Biochemist: The target is a DUF192 domain-containing protein, or possibly one domain of it: MMKTSFLFGLFLLLAGCQTTPHQVSINEVTFQVSLAEDDNSRAMGLMYKKSLPPDAGMLFIFPDSRPRAFWMKNTLIPLDILYFNHNKILVSIQADVPPCRNTTSRCPNYPSEKPAQYVLEINAGLADKYGFKVGDELILDLKK
The starting design is a 64-residue minibinder: MKDLPLTPEEKERLKKLAADYLAGGGGTDEMPIEDVIEFLAEFILEEEDKKFVLEIRKRYEALQ

Structure prediction before any mutation:
């Protein structure tokens, strides 16, 4: 009994990397997000992910508001890409962006067309499902 | 396609500039320099950076 309890506790300690989730909301719809806040994590993005839960996503935070683009190389799931300005207002949507697994040809990138500082990547189709549109506000609830 | 004659400083400037605009895919370190040039040339840039990128693009086009 004590050995099994210790092993169970050890697995829980290893799962401590499942720490408190960051959340974002648009129009009272909440997503659990991982953060990409430095050059390396933004470059990695959602590469190699086989799936996202329906309420999951990735929030990209840039140091300033500039035109952005997302390169889909090795991104294996279809995405909606939501671009927000420095005031956290939705300015552009790239909806239903297809995956690109091809390592021998160029994968496309998908531009913001307007300056953006925050970018949310979620499963394709959700922006249409929830009716997200230009002008909607991103609300951040990030854990420290 | 032949190697583009870029100085190390020019190459680093292109990669850093692209990182300000591009995310995903492993970033600019994983992108061939030709693709970085093409990406930046089609993007909205500050005037000084635009001049730099367009000059590099001219060199690249002259090698083709």
């Amino acid at each position: 009994m004590m050995k099994t309890s210790f092993l169970f506790g050890l697995f829980l300690l290893l799962a401590g990397c499942q720490t408190t989730p960051h959340q974002v909301s648009i129009n009272e719809v909440t997503f659990q997000v991982s953060l990409a806040e430095d050059d390396n994590s933004r470059a990695m993005g959602l590469m190699y992910k086989k799936s996202l839960p329906p309420d999951a996503g990735m929030l990209f935070i840039f140091p300033d508001s500039r035109p952005r683009a997302f390169w889909m190389k090795n991104t294996l799931i279809p995405l909606d890409i939501l671009y927000f300005n420095h005031n956290k207002i939705l300015v552009s949507i790239q909806a239903d962006v297809p995956p690109c697994r091809n390592t021998t040809s160029r994968c496309p990138n998908y531009p913001s067309e307007k300056p953006a500082q925050y970018v949310l990547e979620i499963n394709a189709g959700l922006a249409d499902k929830y009716g997200f549109k230009v002008g909607d506000e991103l609300i951040l609830d990030l854990k420290k | 396609m032949k190697d583009l004659p870029l100085t190390p400083e020019e190459k680093e400037r292109l990669k850093k500039l692209a990182a300000d605009y591009l995310a995903g895919g492993g970033g600019t370190d994983e992108m061939p320099i030709e693709d970085v040039i093409e990406f930046l040339a089609e993007f909205i840039l500050e005037e000084e950076d635009k001049k730099f990128v367009l000059e590099i693009r001219k060199r690249y086009e002259a090698l083709q």
Where do they meet?

Structural biologist: The binder's first helix, the following loop and its second helix lie against the target's strand at Ala69 to Trp71, its loop at Arg66 to Arg68 and its helix at Arg42 and Ala43. The target's Arg106 and Asn109 also take part. These structures and outcomes are all model predictions, so experiments might show something different.

Biochemist: Would D20L with F43M leave binding unaffected?

Structural biologist: No, predicted binding rises, and this mutant becomes the baseline. In the binder's first helix, Leu20 trades aspartate's salt bridge with target Arg66 for packing, keeping the hydrogen bond to Arg68's backbone. In its second helix, Met43 still lies against target Pro67 and Arg68 but leaves Ala69. Leucine may suit arginine's hydrocarbon stem, though either substitution could explain the gain.

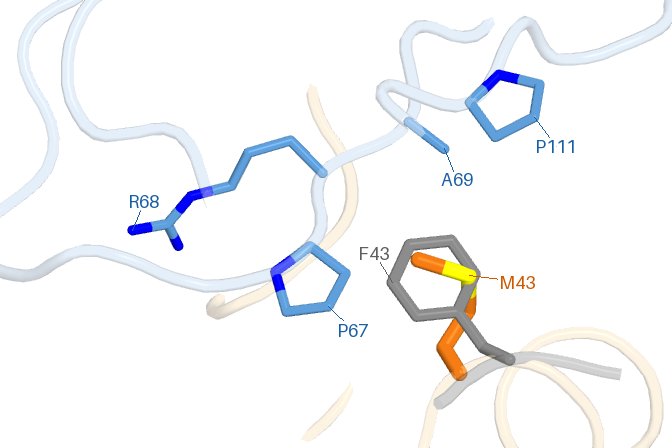
F43M beside target Pro67, Arg68 and Ala69, with the old side chain gray, the new one orange and target residues blue. In every panel, a dashed line is a polar contact in that particular model; the text follows the consensus of the predictions, so the two can differ.

Biochemist: Suppose G24S and G27P are present. Is the binder poorer?

Structural biologist: Yes, far poorer in the prediction, with no reliable placement on the target. Both are in the binder's loop, where Gly24 makes a backbone hydrogen bond with target Arg42 and Gly27 only grazes Ala43 and Trp71. Either replacement could restrict the loop's shape.

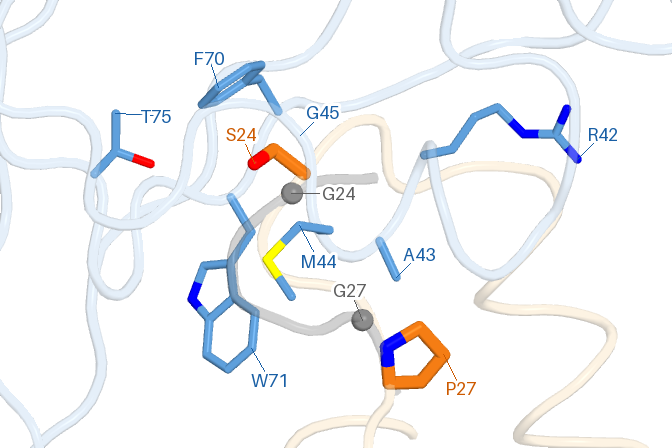
G24S and G27P with target Arg42, Ala43 and Trp71.

Biochemist: Is G24S with G25L an improvement?

Structural biologist: No, a large predicted regression, again without a convincing complex. The binder's Gly25 normally hydrogen-bonds to the backbones of target Ala43 and Trp71. Such close approaches may leave little room for side chains.

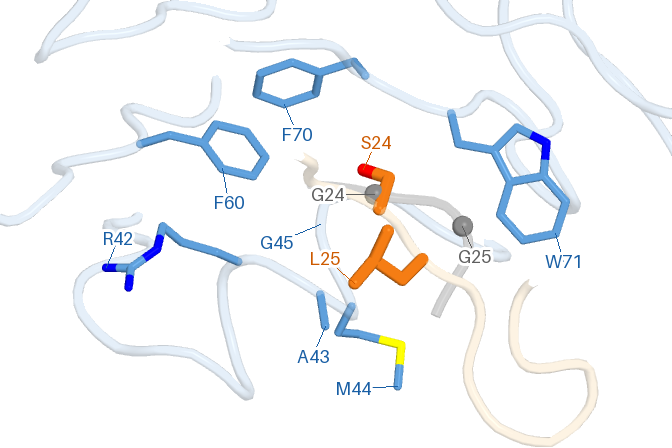
G24S and G25L with target Arg42, Ala43 and Trp71.

Biochemist: Is binding better or worse after G26P?

Structural biologist: Worse, the model says. The binder's Gly26 shares a backbone hydrogen bond with target Ala43. Proline, which has no amide hydrogen, loses it and rests against target Met47, Trp71 and Lys73. Binder Glu30 also loses its salt bridge to Lys73, and the new packing apparently cannot compensate.

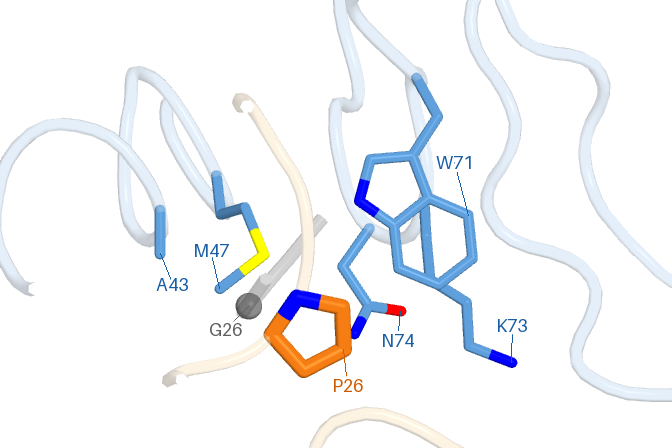
G26P with target Ala43, Met47, Trp71 and Lys73.

Biochemist: Is Y21F with G26S better than the baseline, worse or the same?

Structural biologist: It is predicted to be worse. In the binder's first helix, Phe21 lacks tyrosine's hydroxyl and loses the hydrogen bond to target Arg66, along with packing on Pro67. Binder Ser26 keeps the backbone bond to target Ala43 and adds contact with Met47. That points toward position 21, without isolating it.

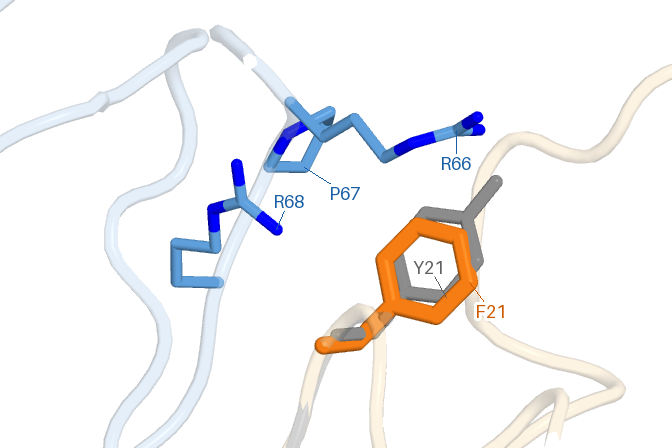
Y21F with target Arg66, Pro67 and Arg68.

Biochemist: Do G25A and G26Y strengthen the hold?

Structural biologist: No, computed binding is far weaker, and the binder finds no dependable position. Both glycines bond to target Ala43's backbone in the baseline, so added bulk at either may crowd that approach.

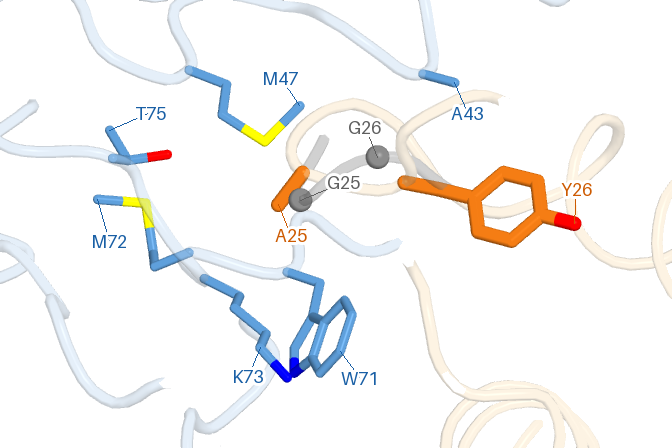
G25A and G26Y with target Ala43, Met47 and Trp71.

Biochemist: Is it true that F39L leaves binding unchanged?

Structural biologist: No, binding is expected to rise, and we carry it forward. In the binder's second helix, Phe39 packs against target Ala69 and Asn109, whereas leucine just brushes Asn109. Elsewhere, binder Ala19 meets target Asp39, and binder Glu46 forms a salt bridge with target Arg66. The smaller side chain may let the helices settle better.

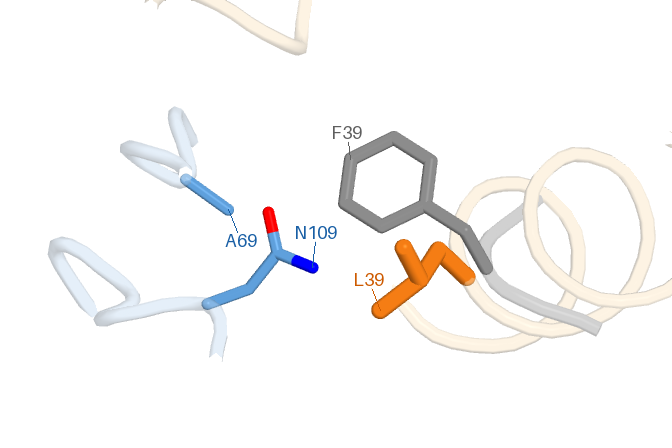
F39L with target Ala69 and Asn109.

Biochemist: Would G25M make a poorer binder?

Structural biologist: Yes, in the model. Binder Met25 keeps the backbone bond to target Ala43 but loses the one to Trp71, and the salt bridge from binder Glu30 to target Lys73 goes too. The loop seems to shift to accommodate the side chain.

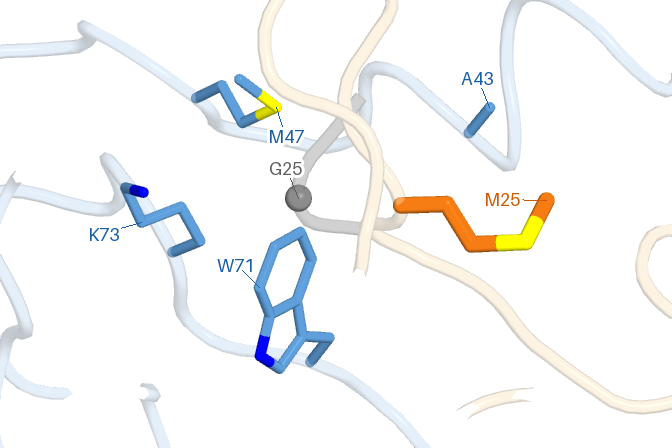
G25M with target Ala43, Met47 and Trp71.

Biochemist: Does G24A improve on the baseline?

Structural biologist: No, predicted binding falls sharply, leaving no trustworthy arrangement. One added methyl group is enough. Where it bonds to target Arg42, the binder's loop probably needs either glycine's tiny size or backbone angles that other residues disfavor.

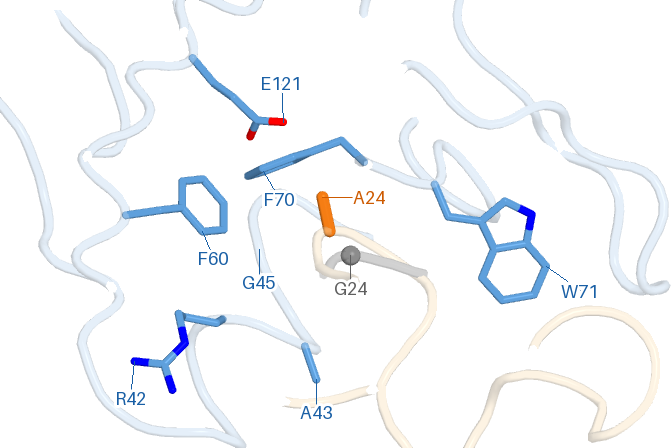
G24A with target Arg42, Ala43 and Phe70.

Biochemist: Better or worse with A23K and D35N?

Structural biologist: Far worse by prediction, with no clear docking. The binder's loop residue Ala23 nestles against target Arg42 and Phe70 while bonding to the backbones of Ala69 and Trp71. Lysine may be too long, and its charge unwelcome beside arginine. In the binder's second helix, Asn35 also lacks the charge that pairs aspartate with target Arg106.

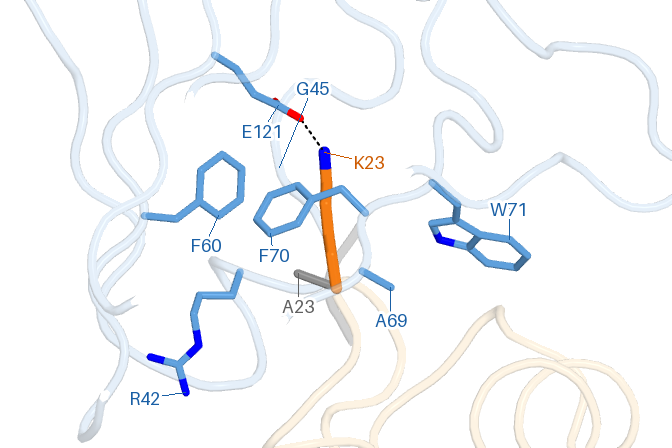
A23K with target Arg42, Ala69, Phe70 and Trp71.

Biochemist: How does A19S with D35I compare with the baseline?

Structural biologist: Predicted binding is about the same, so the baseline stays. In the binder's first helix, Ser19 touches target Asp39 as alanine does. Binder Ile35 gives up the salt bridge to target Arg106 and only skims Ser105. That bridge looks dispensable, which makes lysine the likelier cause of the previous loss.

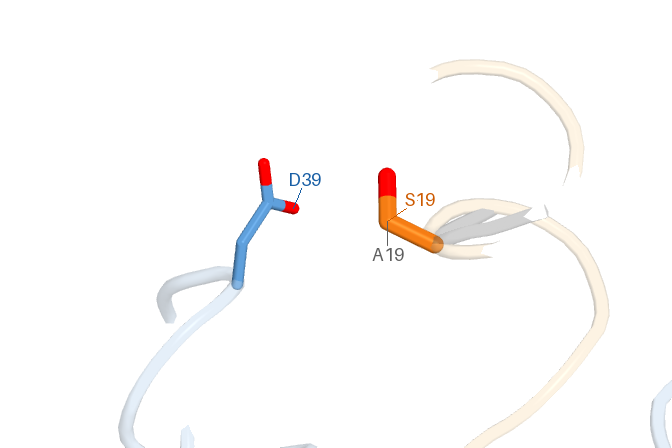
A19S with target Asp39.

Biochemist: Do Y21S and G25S tighten binding?

Structural biologist: No, modelled binding is much weaker. Binder Ser21 keeps the backbone bond to target Ala69 but loses tyrosine's contacts with Arg66 and Pro67. Binder Ser25 gains hydrogen bonds to target Leu46, Met47 and Thr75, yet loses the one to Ala43, while binder Glu30 leaves target Trp71 and Lys73.

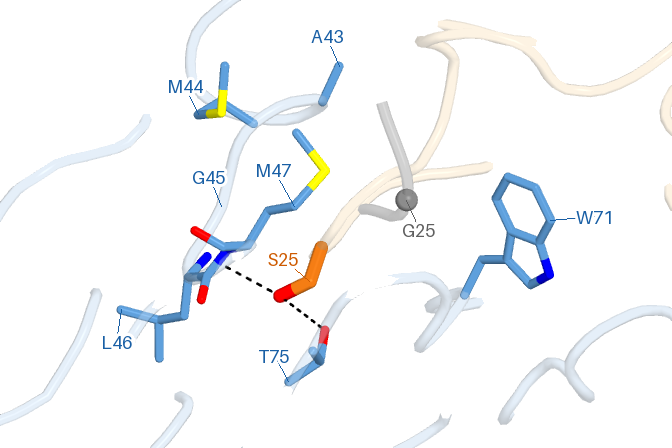
G25S with target Ala43, Leu46, Met47, Trp71 and Thr75.

Biochemist: Would G25S alone leave binding unaffected?

Structural biologist: No, predicted binding drops. Binder Ser25 loses the backbone bonds to target Ala43 and Trp71, making only faint contacts nearby. The drop is smaller than with Y21S included, which suggests that the tyrosine contributes too.

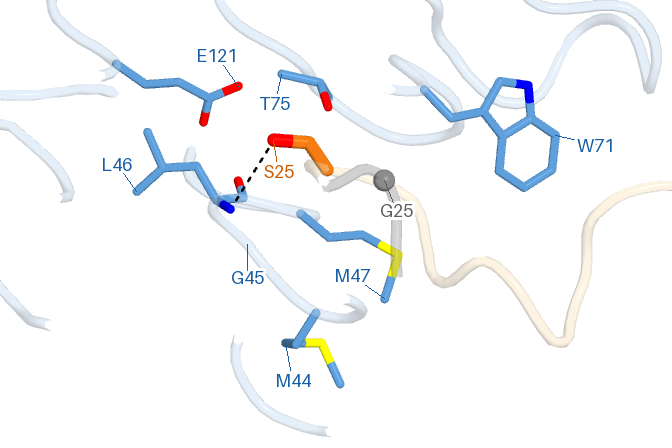
G25S with target Met44, Met47 and Trp71, the old binder laid onto the new pose.

Biochemist: Suppose we have A23G. Does the binder get worse?

Structural biologist: Yes, according to the prediction. Binder Gly23 keeps the backbone bonds to target Ala69 and Trp71 but has no methyl to pack against Arg42 and Phe70. Alanine probably fills a small hollow and may also steady the loop.

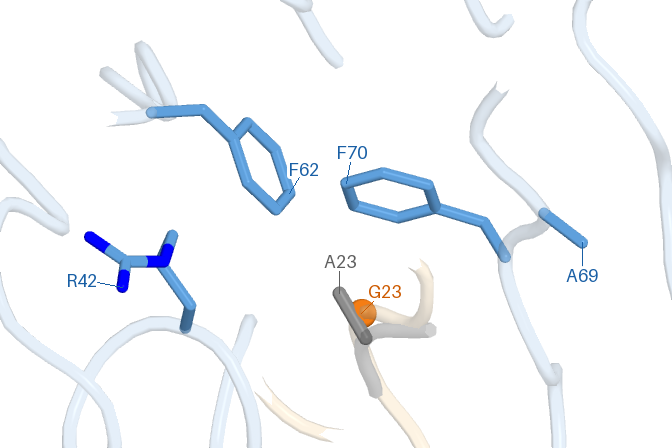
A23G with target Arg42, Ala69 and Phe70.

Biochemist: Does L22I with L45E represent an improvement?

Structural biologist: Yes, a predicted improvement, and it becomes the baseline. In the binder's loop, Ile22 lightly touches target Ala69, as leucine does, and now Asn109 too. Binder Glu45, like the leucine it replaces, only grazes target Pro67, and binder Glu46 loses its salt bridge with target Arg66. These contacts don't explain the gain, and neither substitution can be credited alone.

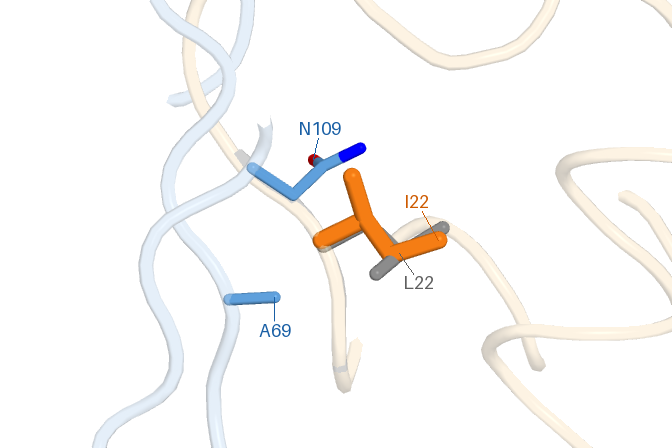
L22I with target Ala69 and Asn109.

Biochemist: Do D35Y and L39Y bind better or worse?

Structural biologist: Worse, as computed. Binder Tyr35 loses the salt bridge to target Arg106, while binder Tyr39 packs against target Asn109, as leucine now does. Since leucine also beats phenylalanine at 39, an aromatic ring may be too bulky there, though the effects aren't separated.

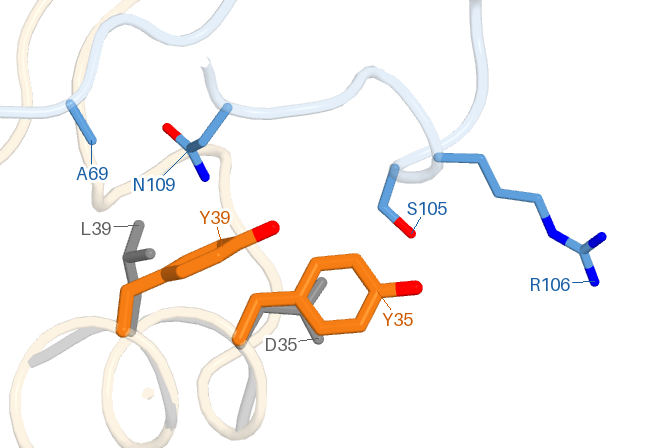
L39Y and D35Y with target Ser105, Arg106 and Asn109.

Biochemist: On this baseline, is G25S better, worse or the same?

Structural biologist: Worse again in the model. Binder Ser25 leans on target Trp71 but loses both backbone bonds, and binder Leu20 stops packing against target Arg66. Even a small side chain seems to unseat the loop.

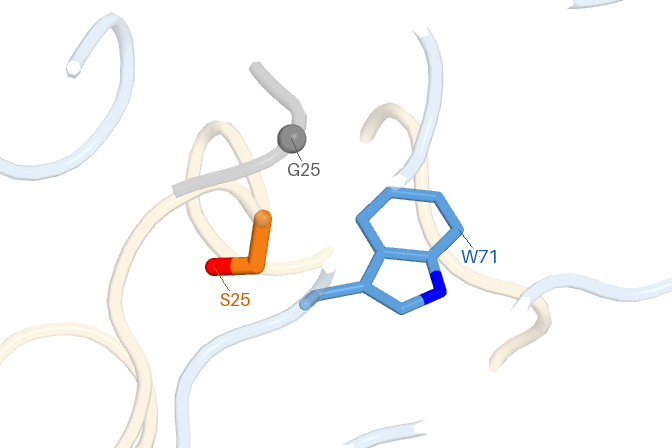
G25S with target Trp71, the old binder laid onto the new pose.

Biochemist: Do G24V and P32H strengthen the grip?

Structural biologist: No, it is predicted to be far weaker, with no credible complex. In the baseline loop, Gly24 bonds to target Arg42 and Pro32 rests against target Ser105. Since even alanine is poorly tolerated at 24, branched valine could account for this, leaving histidine's effect unknown.

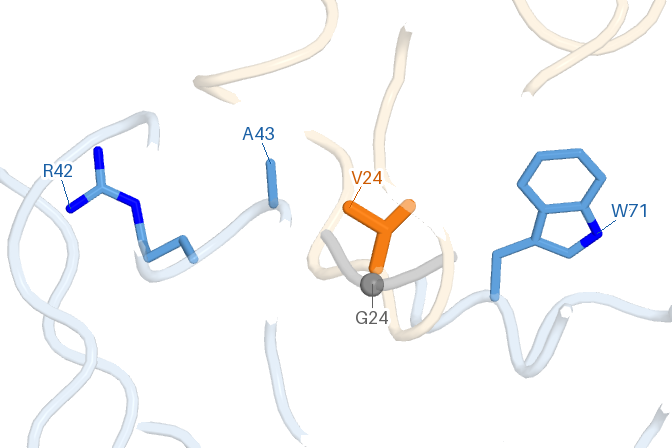
G24V with target Arg42, Ala43 and Trp71.

Biochemist: Would Y21E with G24W leave binding as it is?

Structural biologist: No, expected binding drops steeply, and the binder's placement is uncertain. Glutamate at 21 could in principle pair with target Arg66, but it lacks the ring that covers Pro67. Tryptophan puts the largest side chain at binder position 24, which probably suffices to disrupt the fit.

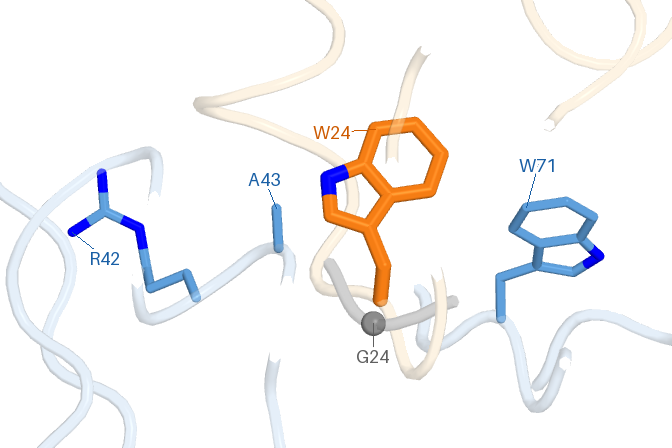
G24W with target Arg42, Ala43 and Trp71.

Biochemist: Which design is best overall?

Structural biologist: The one carrying D20L, L22I, F39L, F43M and L45E, which has a confidently modelled interface and is predicted to bind far better than the start: MKDLPLTPEEKERLKKLAALYIAGGGGTDEMPIEDVIELLAEMIEEEEDKKFVLEIRKRYEALQ

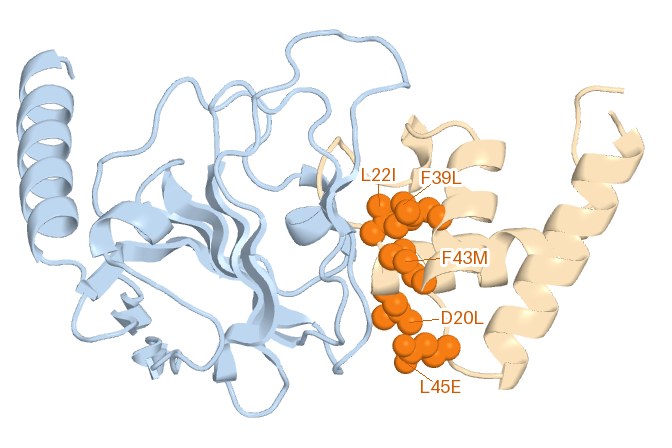
The whole final complex, with the target pale blue, the binder pale orange and side chains that differ from the start as orange spheres.

Biochemist: So what does this target want from a binder?

Structural biologist: The predictions favor a loop that brings its backbone right up to the target's Arg42, Ala43, Ala69 and Trp71. That means alanine at binder position 23, for its methyl against target Arg42 and Phe70, and glycines at 24 and 25, and preferably 26. They also favor tyrosine at 21, with its ring on target Pro67 and its hydroxyl bonding to Arg66.

Around that core, the binder's Glu30 and Met31 lie against target Trp71, and leucine does better than phenylalanine at binder position 39. Binder Leu20 and Met43 are favored as a pair, as are Ile22 and Glu45, while the salt bridge from 35 appears optional. The models argue against any side chain at 24 or 25, proline at 26, removing the methyl at 23, and probably lysine at 23 or an aromatic ring at 39.